# A minibinder for a putative GNAT-family acetyltransferase

The starting design was a 66-residue minibinder: MIKVKAKDIDIDEARERMPKETAEEVEEYIKEHPDDEAYVLLTEDGRMLVYLHDEDGDPEFPGLNR

Its target was a putative GNAT-family acetyltransferase from Actinomycetes, possibly one domain of it: MSIEYHSRNLKDMDPRTLYRILKLRSDVFVVEQSCAYPELDGRDLEEDSLQVWCTKNLDIPATLRILTEEQSLRIGRVVADKNYRGTGIARDLFTYALNQCSQVAPHKKIVLDAQAPLQAWYESFGFTRAGEEFLEDGIPHVPMLK

Predicted starting complex, target first:
Amino acid sequence: MSIEYHSRNLKDMDPRTLYRILKLRSDVFVVEQSCAYPELDGRDLEEDSLQVWCTKNLDIPATLRILTEEQSLRIGRVVADKNYRGTGIARDLFTYALNQCSQVAPHKKIVLDAQAPLQAWYESFGFTRAGEEFLEDGIPHVPMLK
Amino acid sequence: MIKVKAKDIDIDEARERMPKETAEEVEEYIKEHPDDEAYVLLTEDGRMLVYLHDEDGDPEFPGLNR
Repeated sequence: MSIEYHSRNLKDMDPRTLYRILKLRSDVFVVEQSCAYPELDGRDLEEDSLQVWCTKNLDIPATLRILTEEQSLRIGRVVADKNYRGTGIARDLFTYALNQCSQVAPHKKIVLDAQAPLQAWYESFGFTRAGEEFLEDGIPHVPMLK
Repeated sequence: MIKVKAKDIDIDEARERMPKETAEEVEEYIKEHPDDEAYVLLTEDGRMLVYLHDEDGDPEFPGLNR
């Protein structure tokens, strides 16, 4: 039972797989974290957006999104299925995503807005703080770049 | 935001401030991993968020960033 990694623009995605990715994101951010902010922010529809996920059997243990901006690639929506947390799966997916960033736009910086409790996790991949902490939906975030 | 051992998470406060199923999952995880490190965040609107990490620093609960 091997883990497979995928990276796709929206136009190349199976609709059922996209639904399952968006459900996982909503189950974590909206339901678990009780965030009343629109999780579907319209940016998944951008032509250059990448949905990045892994599969194990019929499951999707983790997913994230890469958006293309003028000066950077933005990683966001990083989530892991609760049954797969603490297994290293999110770390492996994030490593895969960093390689995808290098292939898509090797000259662009990689940015993200980390929830503050996770800052050290992103630092382990070489990210550094890039700005002042700010609140979004009552949760402190730290802008970071690599 | 407060860094604590999982066993030191205030379960009564979690039951008050989290969805019922989420609080139950936190309670079960505390029983199984009482010495894991966690961060507890209380938002101004009264939510409680718990970030559990294993010994390698990988998150055990909820989403990693938006």

The binder's second and third strands lay against target Pro117, Leu118, Ile139 and Pro140. Its C-terminal loop ran past target Trp121 and formed backbone hydrogen bonds with Arg77 and Val78. Salt bridges joined binder Glu25, Arg47 and Asp58 to target Lys82, Asp137 and Arg91, respectively.

All structures and outcomes here were computed, and none was measured in a lab. Each candidate was made from the best design so far, called the parent, and replaced it only by ranking better.

## L41I + P62M

With L41I + P62M, the candidate ranked better and became the parent. On the binder's second strand, Ile41 kept leucine's contact with target Pro140 but traded Ile139 for Pro117. In the loop, Met62 lay against target Gln33, as proline had. A better nonpolar fit at either site could explain the gain.

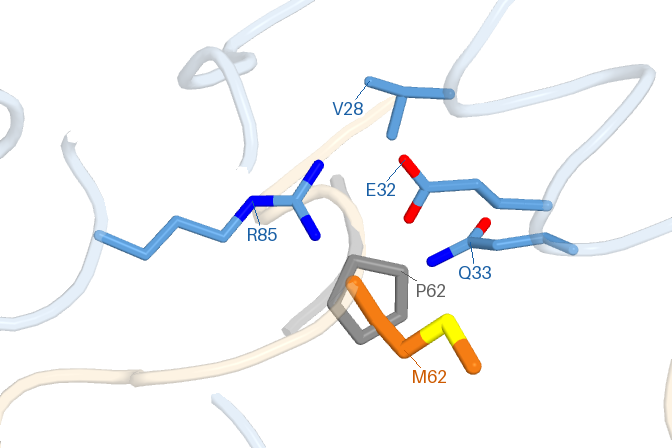
P62M beside target Val28, Glu32, Gln33 and Arg85, with the old side chain gray, the new one orange and target residues blue. Each close-up shows one of several predicted models, with close polar atoms joined by dashes; the description keeps to bonds found in a majority of the models.

## R66K

R66K left the ranking essentially unchanged. The binder's terminal arginine had rested against target Phe29, Cys35 and Tyr37. Lysine instead formed a salt bridge with target Glu136 while keeping the backbone bonds to Arg77. The new charge pair may have offset the losses, which included binder Arg47's bridge to target Asp137.

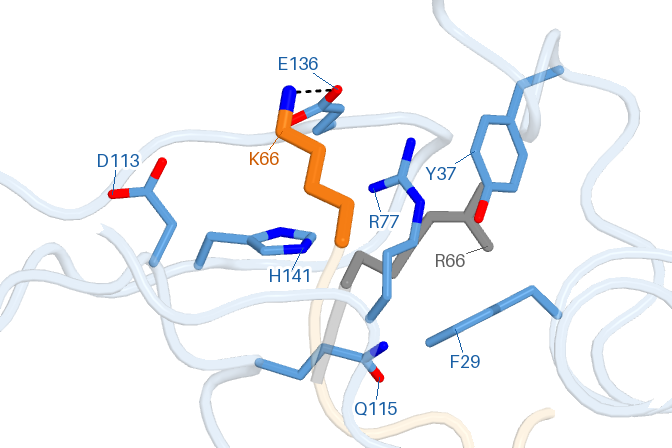
R66K among target Phe29, Tyr37, Arg77 and Glu136.

## H53F

H53F brought a predicted gain and was carried forward. Histidine at this binder loop position had only grazed target Pro117 and Leu118, whereas phenylalanine settled against Leu118. A wholly nonpolar ring probably suited that hydrophobic patch better than the polar imidazole did.

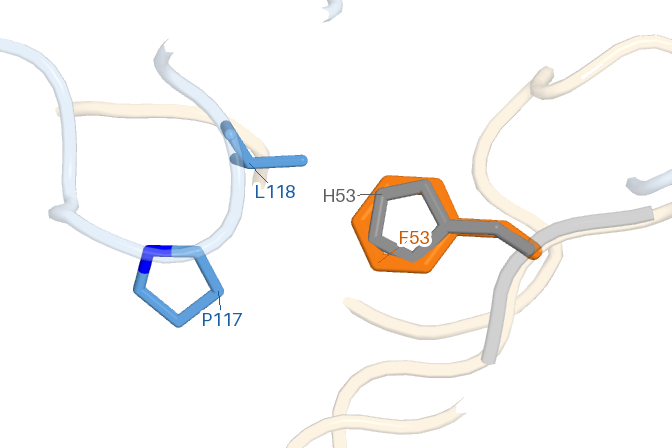
H53F next to target Pro117 and Leu118.

## E25D + L64H

The E25D + L64H candidate ranked about level with the parent. On the binder's second helix, the shorter Asp25 still paired with target Lys82. Binder His64 gave up leucine's contacts with target Leu118 and Trp121 but hydrogen-bonded to Tyr122, which may have compensated for these and for backbone bonds lost further along the loop.

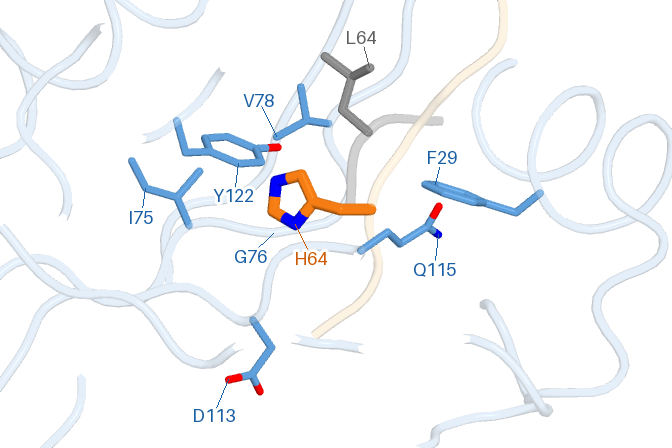
L64H with target Val78, Tyr122 and nearby residues.

## E25F + D54L

E25F + D54L was predicted to bind worse. Binder Phe25 could not keep glutamate's salt bridge to target Lys82 and hardly reached the surface, while Leu54 in the loop made closer contact with target Gly86. Both changes removed an acid near a basic stretch of the target, a plausible cost in either case.

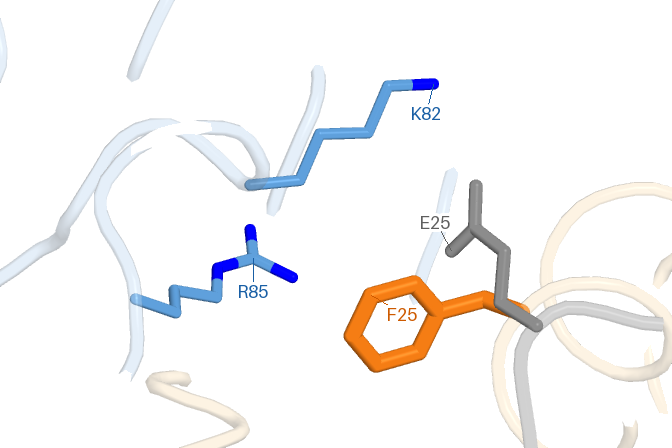
E25F near target Lys82 and Arg85.

## T22V + E37D + E60L

Together, T22V + E37D + E60L made no clear difference. Val22, on the binder's second helix, met target Glu32 more fully than threonine had, and strand position 37 had no lasting contact either way. Binder Leu60 exchanged a hydrogen bond to the backbone of target Gly86 for contact with Arg85, possibly an even trade.

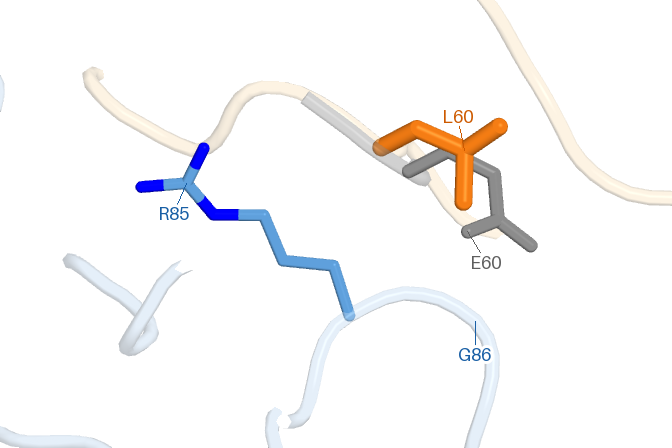
E60L alongside target Arg85 and Gly86.

## E21R + F61D + L64F

A predicted loss followed E21R + F61D + L64F. Reversing the charge at binder helix position 21 removed a salt bridge to target Lys82. Binder Asp61 paired with target Arg85 but sat near the like charge of Glu32. Binder Phe64 lost leucine's hold on target Val78, Leu118 and Trp121, backbone bond included. Any of these changes could have contributed.

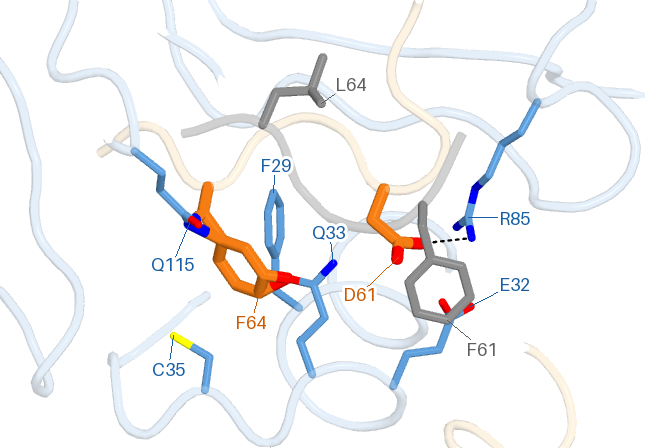
L64F and F61D near target Phe29, Glu32, Arg85 and Gln115, with the old binder laid onto the new pose.

## E60Q

E60Q was predicted to bind about as well as the parent. Glutamine preserved the binder loop's hydrogen bond to the backbone of target Gly86, suggesting that this contact did not need a negative charge.

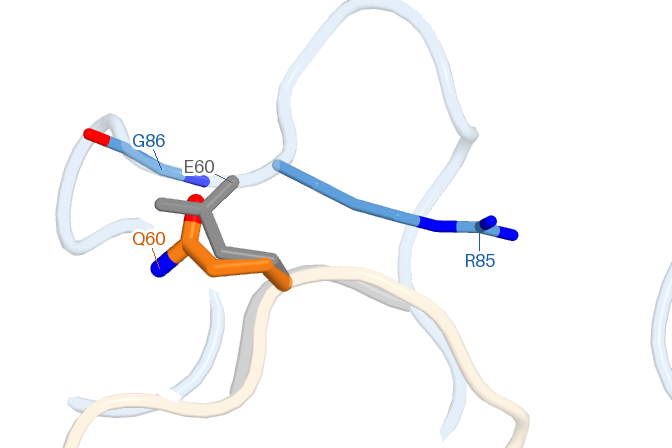
E60Q beside target Arg85 and Gly86.

## M1Y + Y39W + N65K

M1Y + Y39W + N65K ranked far worse. Binder Tyr1 traded target Pro117 for Pro140, and binder Trp39 stayed against Pro117. In the loop, Asn65 had hydrogen-bonded to target Ile75, Arg77, Val78 and Tyr122, but lysine found no stable contact, and neighboring Leu64 lost target Leu118 and Trp121. A long, charged side chain probably fitted poorly where the compact amide had sat, although N65K was not tested alone.

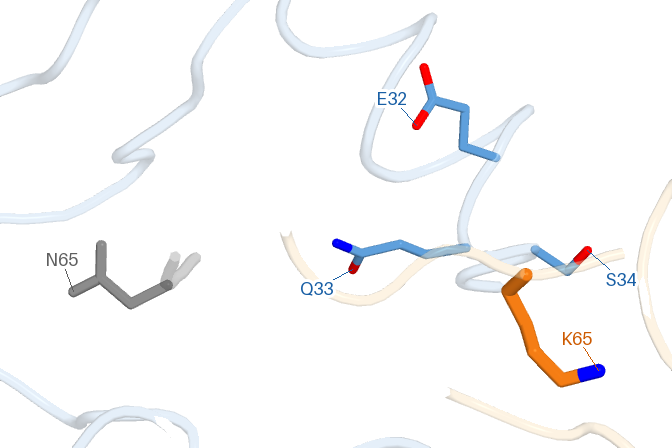
N65K with target Glu32, Gln33 and Ser34, the old binder overlaid on the new pose.

## D58Y + R66Q

D58Y + R66Q produced a large predicted loss. Binder Asp58 had formed a salt bridge with target Arg91 and a hydrogen bond with Trp121, and tyrosine kept neither. Binder Gln66 lost all of arginine's steady contacts, including the backbone bonds to target Arg77. The loop thus seemed to loosen at two separate anchors.

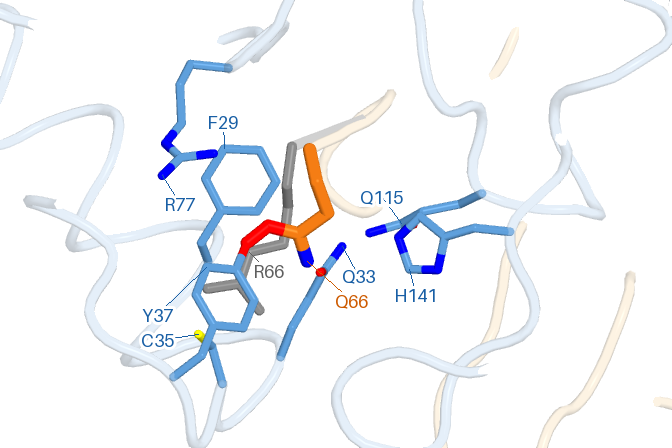
R66Q amid target Phe29, Cys35, Tyr37 and Arg77.

## R47T + P59I + L64F

The candidate carrying R47T + P59I + L64F was predicted to bind far worse. On the binder's third strand, Thr47 lost arginine's salt bridge to target Asp137 and its hydrogen bonds to the target backbone. Binder Ile59 stayed against target Leu118 and Trp121, and Phe64 this time added contacts with target Val79, Ala80 and Ala90. The extra nonpolar contact apparently could not make up for the lost polar bonds.

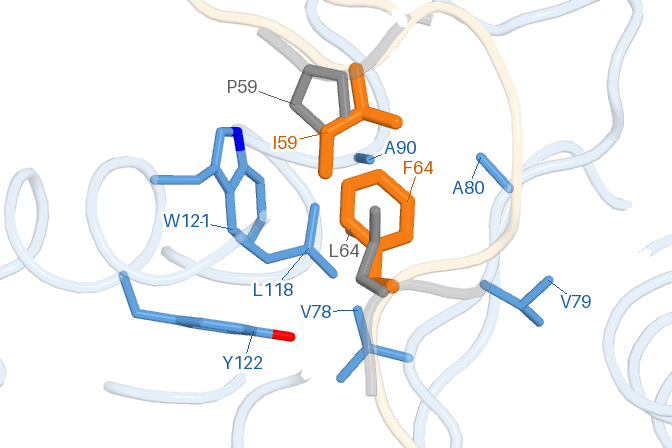
L64F and P59I against target Val78, Ala90, Leu118 and Trp121.

## D58Q

D58Q had little effect on the ranking. Binder Gln58 replaced the salt bridge to target Arg91 with a hydrogen bond and still bonded to Trp121. A neutral polar group therefore seemed sufficient here.

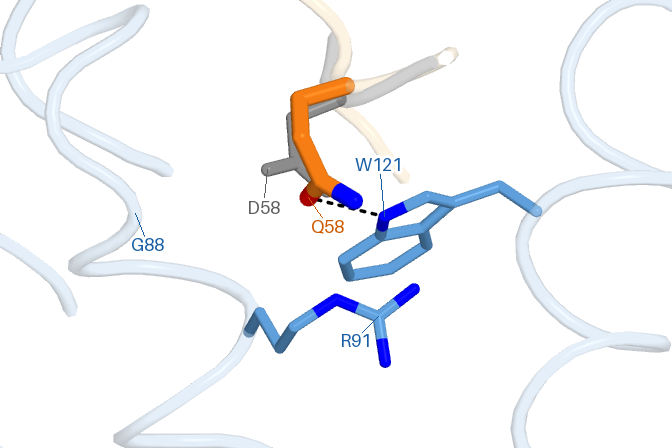
D58Q with target Gly88, Arg91 and Trp121.

## R47H

On its own, R47H ranked worse. Binder His47 still touched target Ser34, but lost the hydrogen bonds to the Ser34 and Asp137 backbones and the salt bridge to Asp137. Like threonine, histidine probably lacked the reach and charge to link those two target loops.

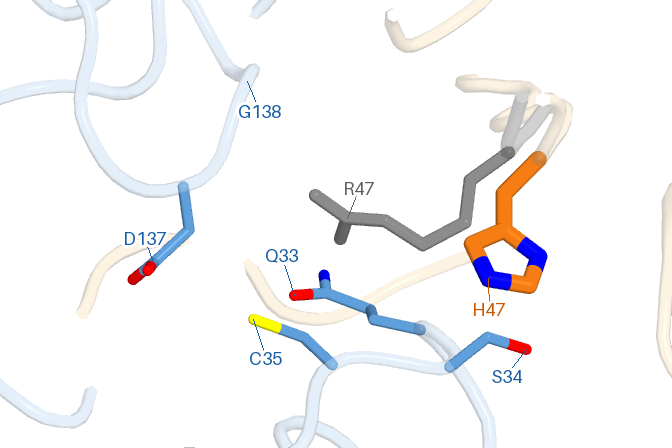
R47H near target Gln33, Ser34 and Asp137.

## F53V + F61M

The predicted loss from F53V + F61M was large. Binder Val53 no longer reached target Leu118, while Met61 gained a backbone hydrogen bond to target Arg85, which phenylalanine had only brushed. Given the earlier gain from H53F, removing the ring at position 53 was the likelier cause.

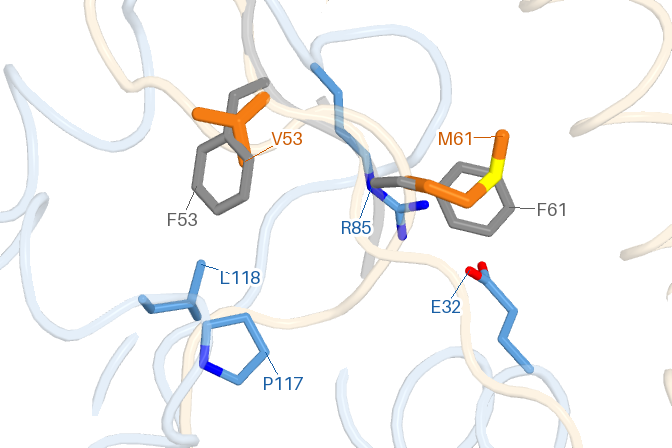
F61M and F53V with target Glu32, Arg85, Pro117 and Leu118.

## E60L + F61N + G63N

E60L + F61N + G63N was predicted to bind better and became the parent. Binder Gly63 had offered only a backbone bond to target Gln33. Asparagine lay against Phe29 and Gln33, hydrogen-bonded to the latter, and bonded through its backbone to target Glu32 and Gln115. Binder Leu60 again swapped target Gly86 for Arg85, and Asn61 remained peripheral. Elsewhere, binder Glu25 switched its salt bridge from target Lys82 to Arg85. The contacts pointed to Asn63 as the main contributor, but no candidate isolated it.

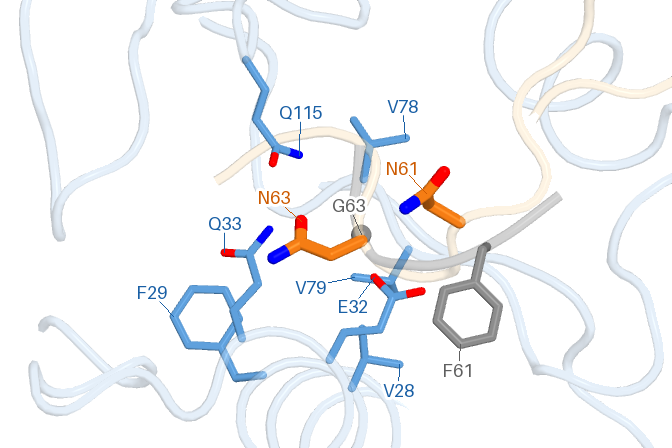
G63N and F61N among target Phe29, Glu32, Gln33 and Gln115.

## D54K

D54K ranked worse than the new parent. Binder Lys54 hydrogen-bonded to the backbone of target Gly86, which aspartate had scarcely reached. Other contacts appeared too, though binder Asp58 and Asn63 fitted less closely against target Arg91 and Gln33. The contacts gave no clear explanation, but both replacements of Asp54 came with losses, so its charge may have mattered.

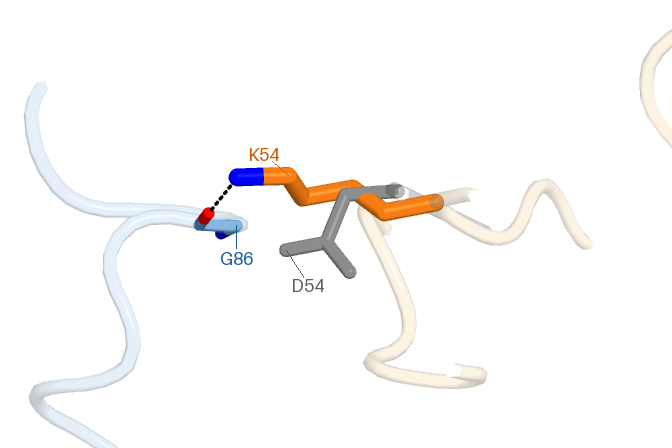
D54K next to target Gly86.

## N61E

N61E led to a predicted loss. Binder Asn61 had only skimmed target Glu32 and Arg85, and glutamate made similarly faint contact with Gln33. These marginal contacts did not explain the result.

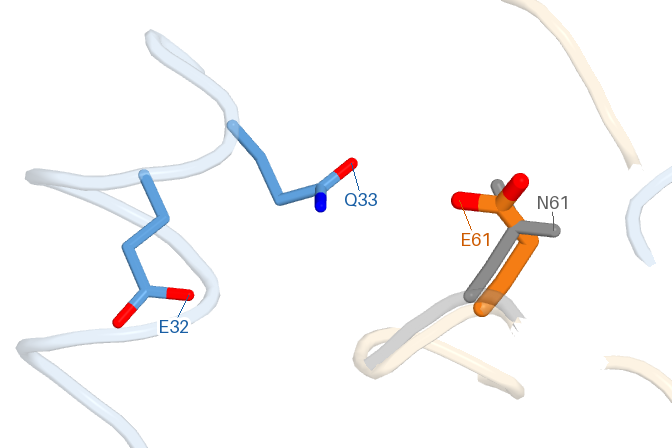
N61E beside target Glu32 and Gln33.

## L60E + L64G + N65S

With L60E + L64G + N65S, predicted binding was worse. Binder Gly64 kept its backbone bond to target Val78 but had no side chain to set against Leu118 and Trp121. Binder Ser65 bonded to target Ile75 and Arg77 but let go of Val78, and Glu60 largely lost leucine's contact with target Arg85. The vacated hydrophobic site was a likely cost.

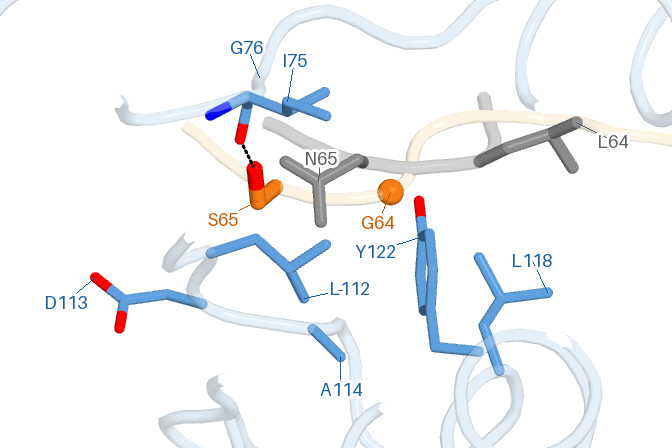
N65S and L64G with target Ile75, Asp113, Leu118 and Tyr122.

## L41I + H53F + E60L + F61N + P62M + G63N

The best design overall carried these six changes: MIKVKAKDIDIDEARERMPKETAEEVEEYIKEHPDDEAYVILTEDGRMLVYLFDEDGDPLNMNLNR

It ranked far better than the start, and its interface was predicted with confidence. By then, binder Met62 nestled among target Val28, Val31, Glu32, Lys82 and Arg85.

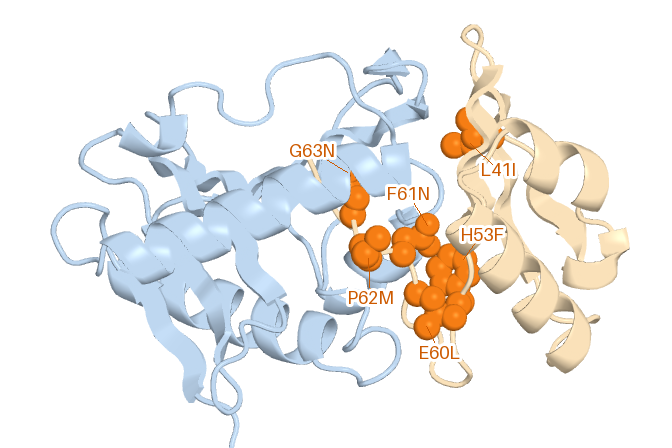
The final complex, with the target pale blue, the binder pale orange and the changed side chains as orange spheres.

## What this target wanted from a binder

The predictions favored a C-terminal loop whose backbone, at binder positions 64 to 66, bonded to target Arg77 and Val78. The best loop had methionine at 62, compact amides at 63 and 65, and leucine at 64 against target Val78, Leu118 and Trp121, though none of these positions was varied alone. Single changes gave firmer support to a nonpolar ring at binder position 53, beside target Leu118, and to arginine at 47, reaching target Asp137. Binder Tyr39, Ile41, Leu49 and Tyr51 covered the nonpolar surface around target Pro117 and Ile139.

There was more freedom at binder position 58, which accepted aspartate or glutamine, at 60, which needed no charge, and at 66, which accepted arginine or lysine. The predictions disfavored shortening Arg47, replacing Asp54 and placing an acid at 61. In combination with other changes, they also disfavored valine at 53, tyrosine at 58, phenylalanine or glycine at 64, lysine or serine at 65, and glutamine at 66.